This site asks a binder to cover a helical face of leucines and tyrosines while also accommodating scattered polar side chains and the exposed backbone at the chain's end. It belongs to an MbcA/ParS/Xre antitoxin family protein from Sphingomonadaceae.

Target sequence: MPHLEERRTEMYRLAAKVLGSAENAEDWMRHPALGLNGQVPAELIGTAEGVELVETLLMQIEYGVYV

Starting design, a 94-residue minibinder with four helices: SEQMKLILERLKENIEYLKKVRKMSEKYLSEEEREEYAKKMRKAVMEGDYEEIIKLLGEAIEKLEEKGITEEEKKQAKEAYKSHEDVLDLMANN

The predicted pose of the binder on its target:
Amino acid sequence: MPHLEERRTEMYRLAAKVLGSAENAEDWMRHPALGLNGQVPAELIGTAEGVELVETLLMQIEYGVYV
Amino acid sequence: SEQMKLILERLKENIEYLKKVRKMSEKYLSEEEREEYAKKMRKAVMEGDYEEIIKLLGEAIEKLEEKGITEEEKKQAKEAYKSHEDVLDLMANN
């Protein structure tokens, strides 16, 4: 879906900023995430609800990493 | 889903606690101390090492206490530690 593809691109950009590289972002997005009760971020960002959840998790990580 | 809503609410609450710790870190810690912590925490996050994540936050709070934070700041730091620990412990038991 075009609008979801655009949102996915922005999500990966945010993840790369937070996690320090595009490679780290790709890896994190493809594996079960602690803050998502073991769900895989890349599998959630196909819906608006999933995007909000992953964005919020990345914000928590950002605040935890750059405390 | 109901599970997603619950997770979202917990994340938002935890962010508010972490914001308070960031304000303390900006006030009391040097840029070098903050960067050292961030480097270690990023690695722990990438590895999914929730025990290391909890340990690192605890170490940052101990450092803040060594810097002489106020009683209110100490209370806020303890609350943030508890909130973060609770979120990560929930994930570790699934």
């Amino acid at each position: 879906m075009p609008h979801l593809e655009e949102r996915r691109t922005e999500m990966y950009r945010l993840a790369a900023k937070v996690l320090g590289s595009a490679e780290n972002a790709e890896d994190w997005m493809r594996h079960p995430a602690l803050g998502l009760n073991g769900q895989v971020p890349a599998e959630l960002i196909g819906t608006a609800e999933g995007v909000e959840l992953v964005e919020t998790l990345l914000m928590q990580i950002e605040y935890g990493v750059y405390v | 889903s109901e599970q997603m809503k619950l997770i979202l609410e917990r994340l938002k609450e935890n962010i508010e606690y972490l914001k308070k710790v960031r304000k303390m870190s900006e006030k009391y810690l040097s840029e070098e101390e903050r960067e050292e912590y961030a480097k270690k925490m990023r690695k722990a996050v990438m590895e999914g090492d929730y025990e290391e994540i909890i340990k690192l936050l605890g170490e940052a709070i101990e450092k803040l206490e060594e810097k002489g934070i106020t009683e209110e700041e100490k209370k806020q730091a303890k609350e943030a530690y508890k909130s973060h620990e609770d979120v990560l412990d929930l994930m570790a038991n699934n």

All structures and binding effects here were computed, and none was measured. Every swap was made in the binder.

## Positions 22 and 29

The mutant combining arginine 22 to valine and leucine 29 to glycine was predicted to bind more favorably than the start, and became the working design. On helix 1, arginine had made a salt bridge to target Glu62 and hydrogen bonds to the target backbone. Valine gave these up but still lay against target Tyr63 and Val67. A compact hydrophobe may suit that patch, though the loop swap, away from the interface, could also have contributed.

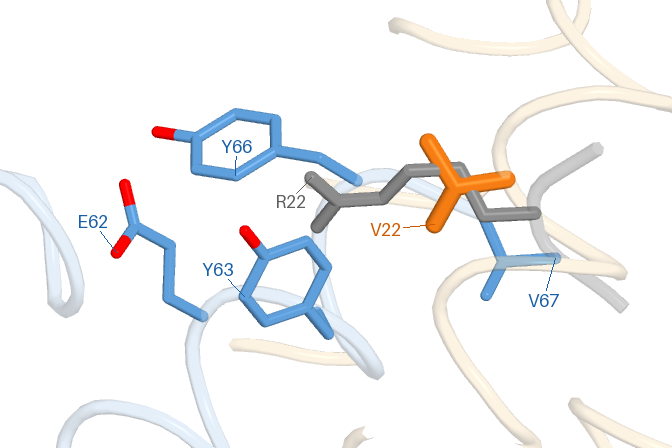
Arginine 22 (gray) to valine (orange), with target Glu62, Tyr63, Tyr66 and Val67 in blue. Only one of the repeated predictions is pictured each time, with dashes for its possible hydrogen bonds; some don't hold up in repeat predictions, and the text doesn't count them.

## Position 84

Histidine 84 to phenylalanine was predicted to come out about level with the working design, which stayed unchanged. Histidine, on helix 4, had rested against target Gln60, whereas phenylalanine only grazed it, suggesting that this contact mattered little.

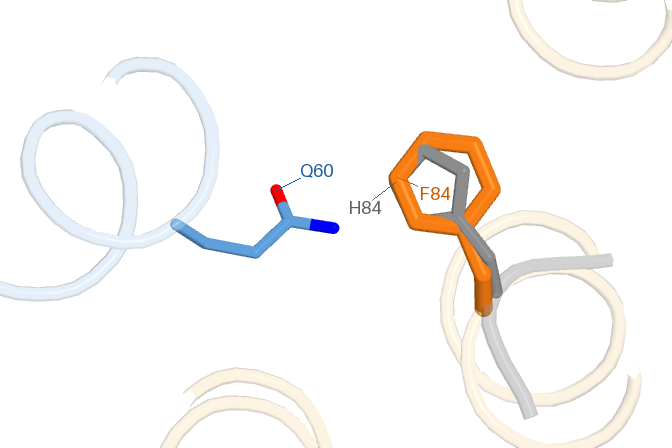
Histidine 84 to phenylalanine, beside target Gln60.

## Position 37

With tyrosine 37 to histidine, modelled engagement of the target intensified, and the swap was kept. On helix 2, histidine preserved the hydrogen bond to the backbone of target Gly64 and the contact with target Val67. It let go of target Val65, while binder Met41 reached target Gly64. The smaller ring perhaps let the target's tail settle better.

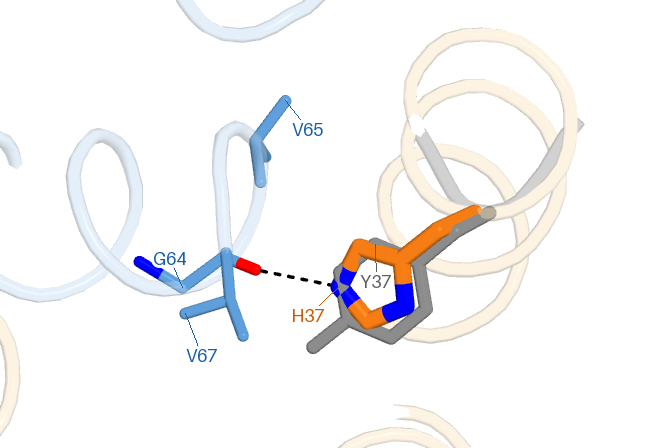
Tyrosine 37 to histidine, with target Gly64, Val65 and Val67.

## Positions 3, 53 and 81

As a result of glutamine 3 to arginine, isoleucine 53 to glutamine and tyrosine 81 to histidine, predicted affinity increased, and all three were carried forward. Glutamine 3 had brushed target Asn37, but none of the new residues touched the target consistently. Binder Met91 gained target Leu57 while other contacts lapsed, leaving no clear explanation.

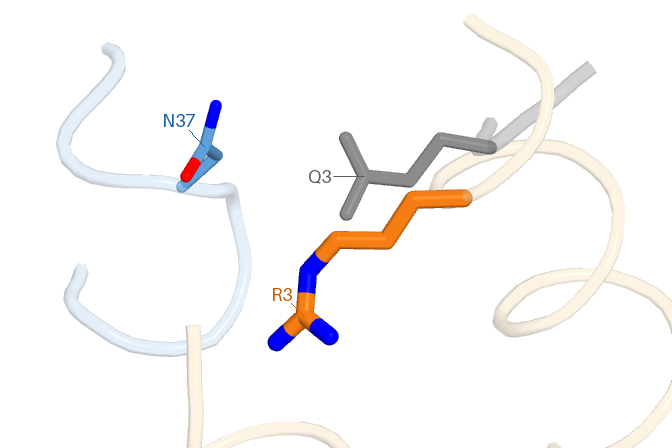
Glutamine 3 to arginine, with target Asn37.

## Positions 11 and 92

After leucine 11 to phenylalanine and alanine 92 to glycine, computed affinity was lower, and the pair was dropped. Phenylalanine kept leucine's contacts with target Thr56, Leu57 and Gln60 and added target Leu53; glycine lost a faint touch on target Leu34. The ring may have crowded the interface, or glycine may have loosened helix 4.

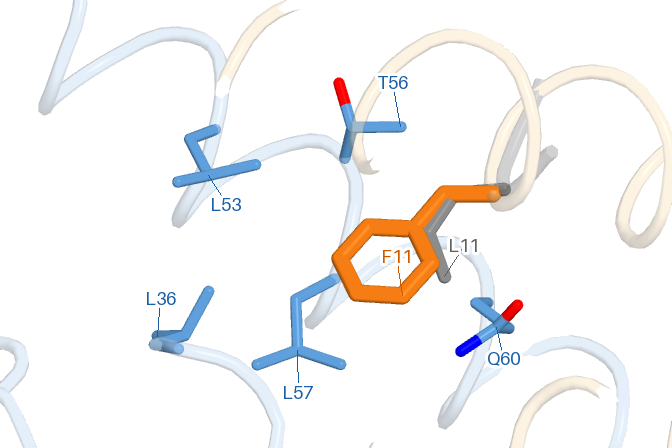
Leucine 11 to phenylalanine, among target Leu53, Thr56, Leu57 and Gln60.

## Positions 25 and 37

The mutant with serine 25 to methionine and histidine 37 to phenylalanine was predicted to bind far less favorably than the working design. Serine and histidine had hydrogen-bonded to the target backbone at Val67 and Gly64, respectively. Their replacements offered only nonpolar contact, plausibly leaving those backbone groups unsatisfied, though neither swap was tested alone.

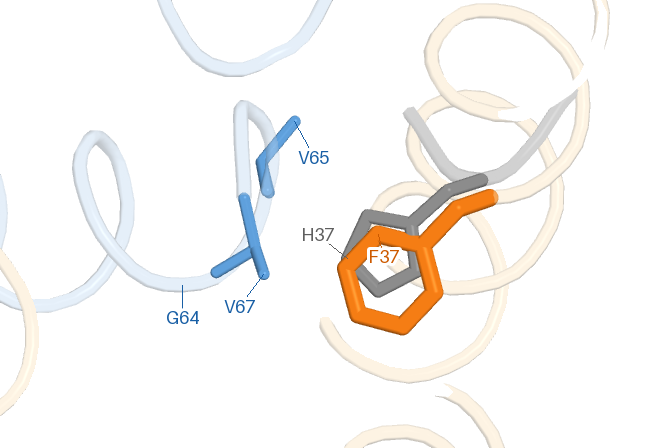
Histidine 37 to phenylalanine, with target Gly64, Val65 and Val67.

## Position 15

Isoleucine 15 to glutamine was predicted to fall far behind the working design. Isoleucine, midway along helix 1, had nestled among target Met59, Gln60 and Tyr63. With glutamine the binder shifted, and the new amide hydrogen-bonded to the backbone of target Leu53. The hydrophobic side chain had probably held the helix in register.

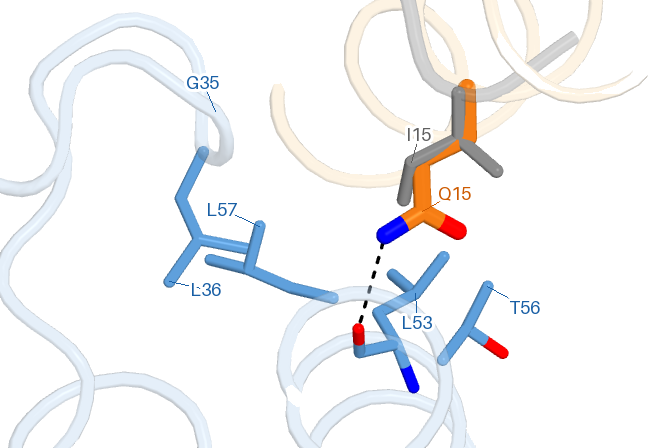
Isoleucine 15 to glutamine, with the old binder laid onto the new pose near target Leu53, Thr56 and Leu57.

## Positions 4, 7 and 45

With methionine 4 to glutamine, isoleucine 7 to leucine and valine 45 to methionine, modelled engagement waned sharply. The binder docked differently: residue 4 left target Leu36 and Leu53, residue 7 moved to target Asn37, and residue 45 traded target Leu19 for Trp28. Lost hydrophobic contact on helix 1 or extra bulk on helix 2 could have been responsible.

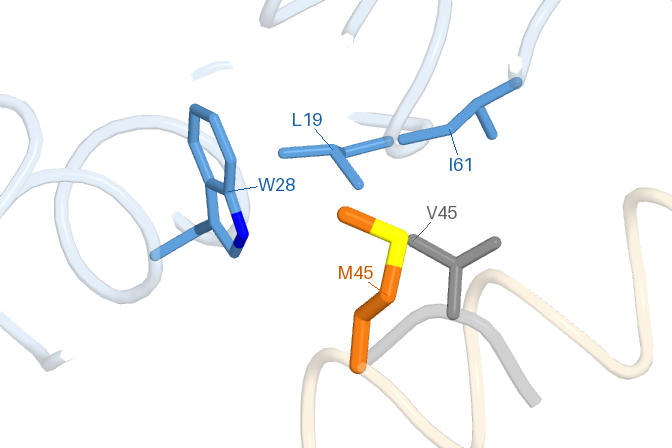
Valine 45 to methionine, with target Leu19, Trp28 and Ile61.

## Position 42

Following arginine 42 to glutamine, predicted affinity roughly held, and the working design kept arginine. From helix 2, arginine had hydrogen-bonded to target Tyr66 and the backbone of target Lys17 and Val18. Glutamine retained the bonds to target Val18 and Tyr66, so the positive charge seemed dispensable.

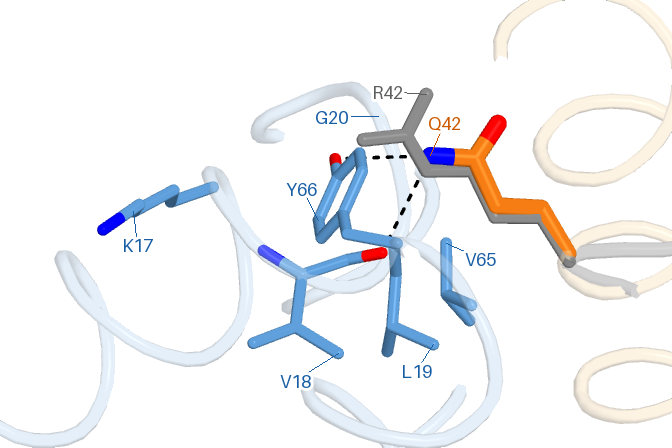
Arginine 42 to glutamine, with target Lys17, Val18, Leu19 and Tyr66.

## Position 41

After methionine 41 to glutamine, computed affinity was about the same, and methionine stayed. Both lay against target Gly64 and Val65, suggesting that reach mattered more here than polarity.

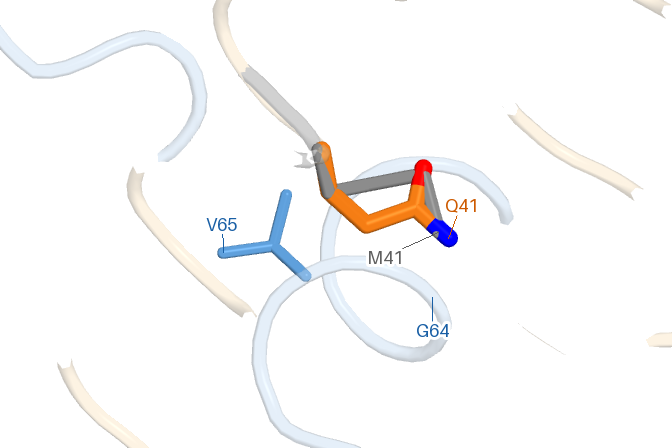
Methionine 41 to glutamine, beside target Gly64 and Val65.

## Positions 45 and 94

The mutant carrying valine 45 to isoleucine and asparagine 94 to phenylalanine was computed to bind less favorably than the working design. Isoleucine kept target Ile61 but lost target Leu19, as methionine had, hinting that larger residues fitted poorly. At the binder's terminus, phenylalanine gave up a glancing contact with target Asn37 and may also have carried a cost.

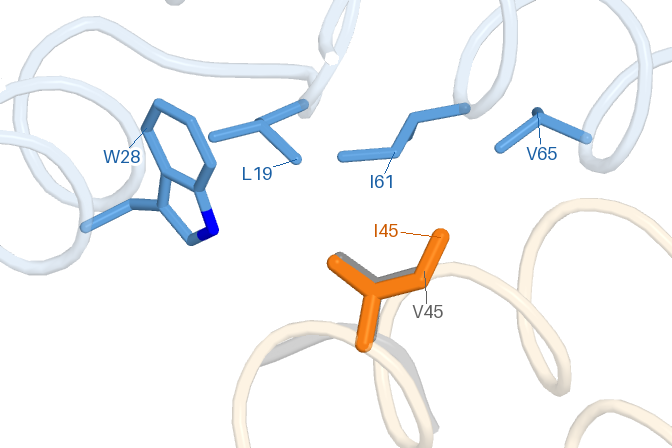
Valine 45 to isoleucine, with target Leu19, Trp28, Ile61 and Val65.

## Position 42 again

Arginine 42 to methionine was expected to come out behind the working design. Methionine still covered target Leu19 and Val65 but made none of arginine's hydrogen bonds. Since neutral glutamine had been tolerated, the missing bonds were a likelier cause than the missing charge.

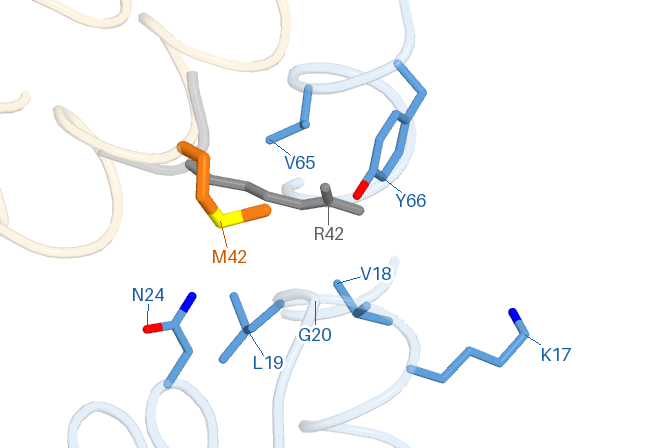
Arginine 42 to methionine, with target Val18, Leu19, Val65 and Tyr66.

## Positions 11 and 37

With leucine 11 to glutamate and histidine 37 to asparagine, modelled engagement persisted essentially unchanged, and neither was adopted. Glutamate lost target Thr56 but still leaned on target Leu57 and Gln60. Asparagine hydrogen-bonded to the target backbone at Val67 instead of Gly64. Both swaps may have been tolerated, or their effects may have cancelled.

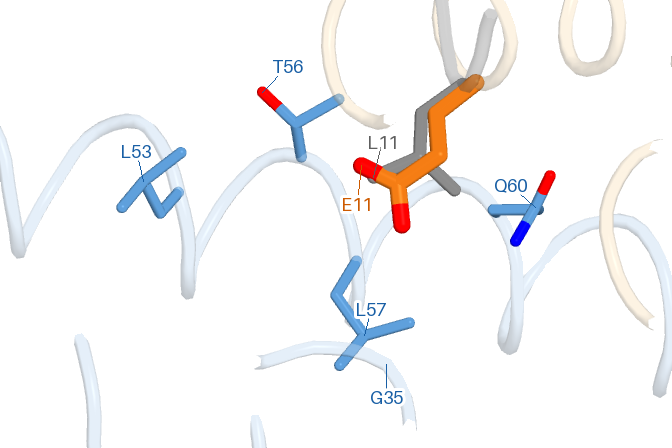
Leucine 11 to glutamate, with target Thr56, Leu57 and Gln60.

## Positions 22 and 91

As a result of valine 22 to lysine and methionine 91 to leucine, predicted affinity decreased. Lysine kept valine's contacts and added a hydrogen bond to the backbone of target Tyr66, but binder Leu57 parted from target Val67. On helix 4, leucine no longer reached target Leu57 as methionine had. Lost packing may have outweighed the new bond.

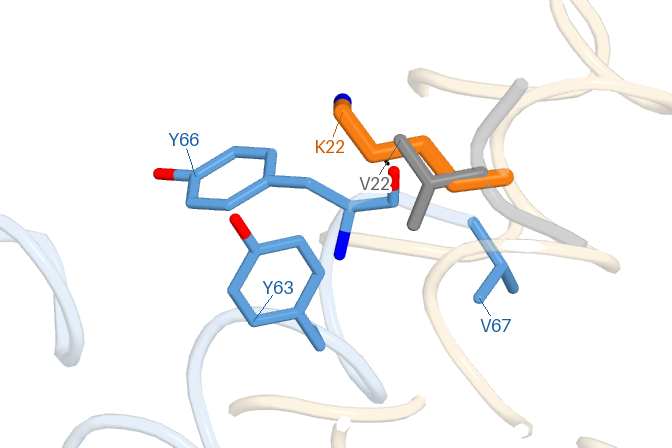
Valine 22 to lysine, with target Tyr63, Tyr66 and Val67.

## Positions 22, 37 and 74

After valine 22 to arginine, histidine 37 to tyrosine and lysine 74 to leucine, computed affinity was lower. Arginine recovered its salt bridge to target Glu62 and tyrosine its contact with target Val65, while residue 74 stayed clear of the target. Binder Met41 lost target Gly64, mirroring the earlier swap at 37, although the individual effects could not be separated.

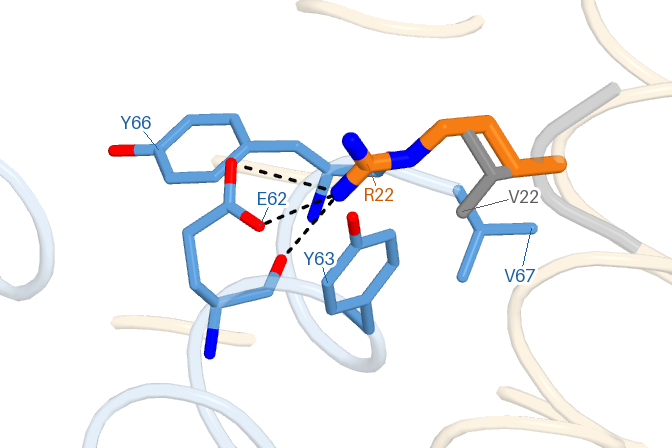
Valine 22 to arginine, with target Glu62, Tyr63, Tyr66 and Val67.

## Positions 22, 84 and 91

The mutant combining valine 22 to arginine, histidine 84 to tyrosine and methionine 91 to leucine was predicted to bind less favorably than the working design. The salt bridge to target Glu62 returned, and tyrosine merely skimmed target Gln60 and Gly64. Residue 91 again lost target Leu57, and binder Arg42 lost its hydrogen bonds to the target backbone, apparently more than the bridge could repay.

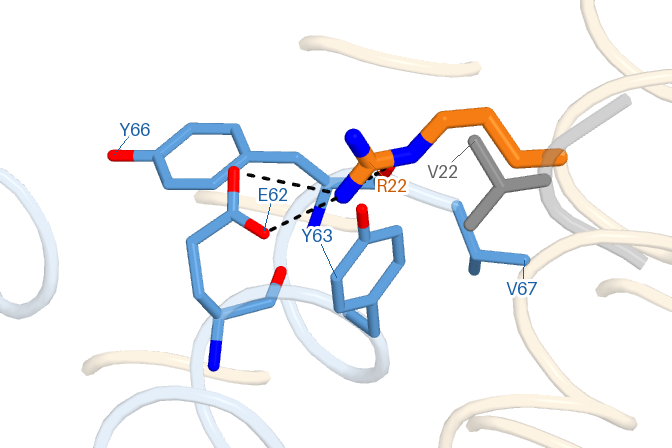
Valine 22 to arginine, near target Glu62, Tyr63, Tyr66 and Val67.

## What the target wants

The best design carried arginine 22 to valine, leucine 29 to glycine, tyrosine 37 to histidine, glutamine 3 to arginine, isoleucine 53 to glutamine and tyrosine 81 to histidine. It was predicted to bind far better than the start, with a confidently modelled interface.

Final sequence: SERMKLILERLKENIEYLKKVVKMSEKYGSEEEREEHAKKMRKAVMEGDYEEQIKLLGEAIEKLEEKGITEEEKKQAKEAHKSHEDVLDLMANN

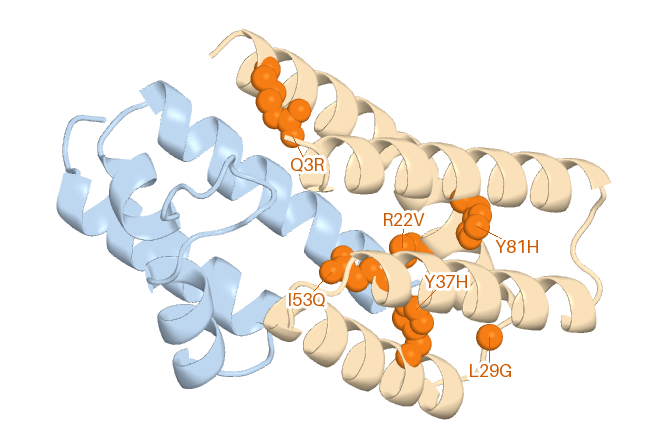
The final complex, with the target pale blue, the binder pale orange and side chains changed from the start as orange spheres.

The predictions favored a largely hydrophobic helix 1 along the target's last helix, with binder Ile15 the clearest anchor, accompanied by Met4, Leu8, Leu11 and Val22. Around the target's tail they favored hydrogen-bonding side chains: serine at binder position 25, histidine over tyrosine at 37, and arginine or glutamine at 42. Position 41 accepted methionine or glutamine. A small valine at 45 and a long methionine at 91 also looked preferable, though, as at 4, 11, 22 and 25, the evidence came only from combined swaps.

The predictions argued against glutamine at 15 and against purely nonpolar residues where the working design hydrogen-bonded to the target backbone. Nor did they reward any mutant that put a long, positive side chain back at 22, even when it formed a salt bridge.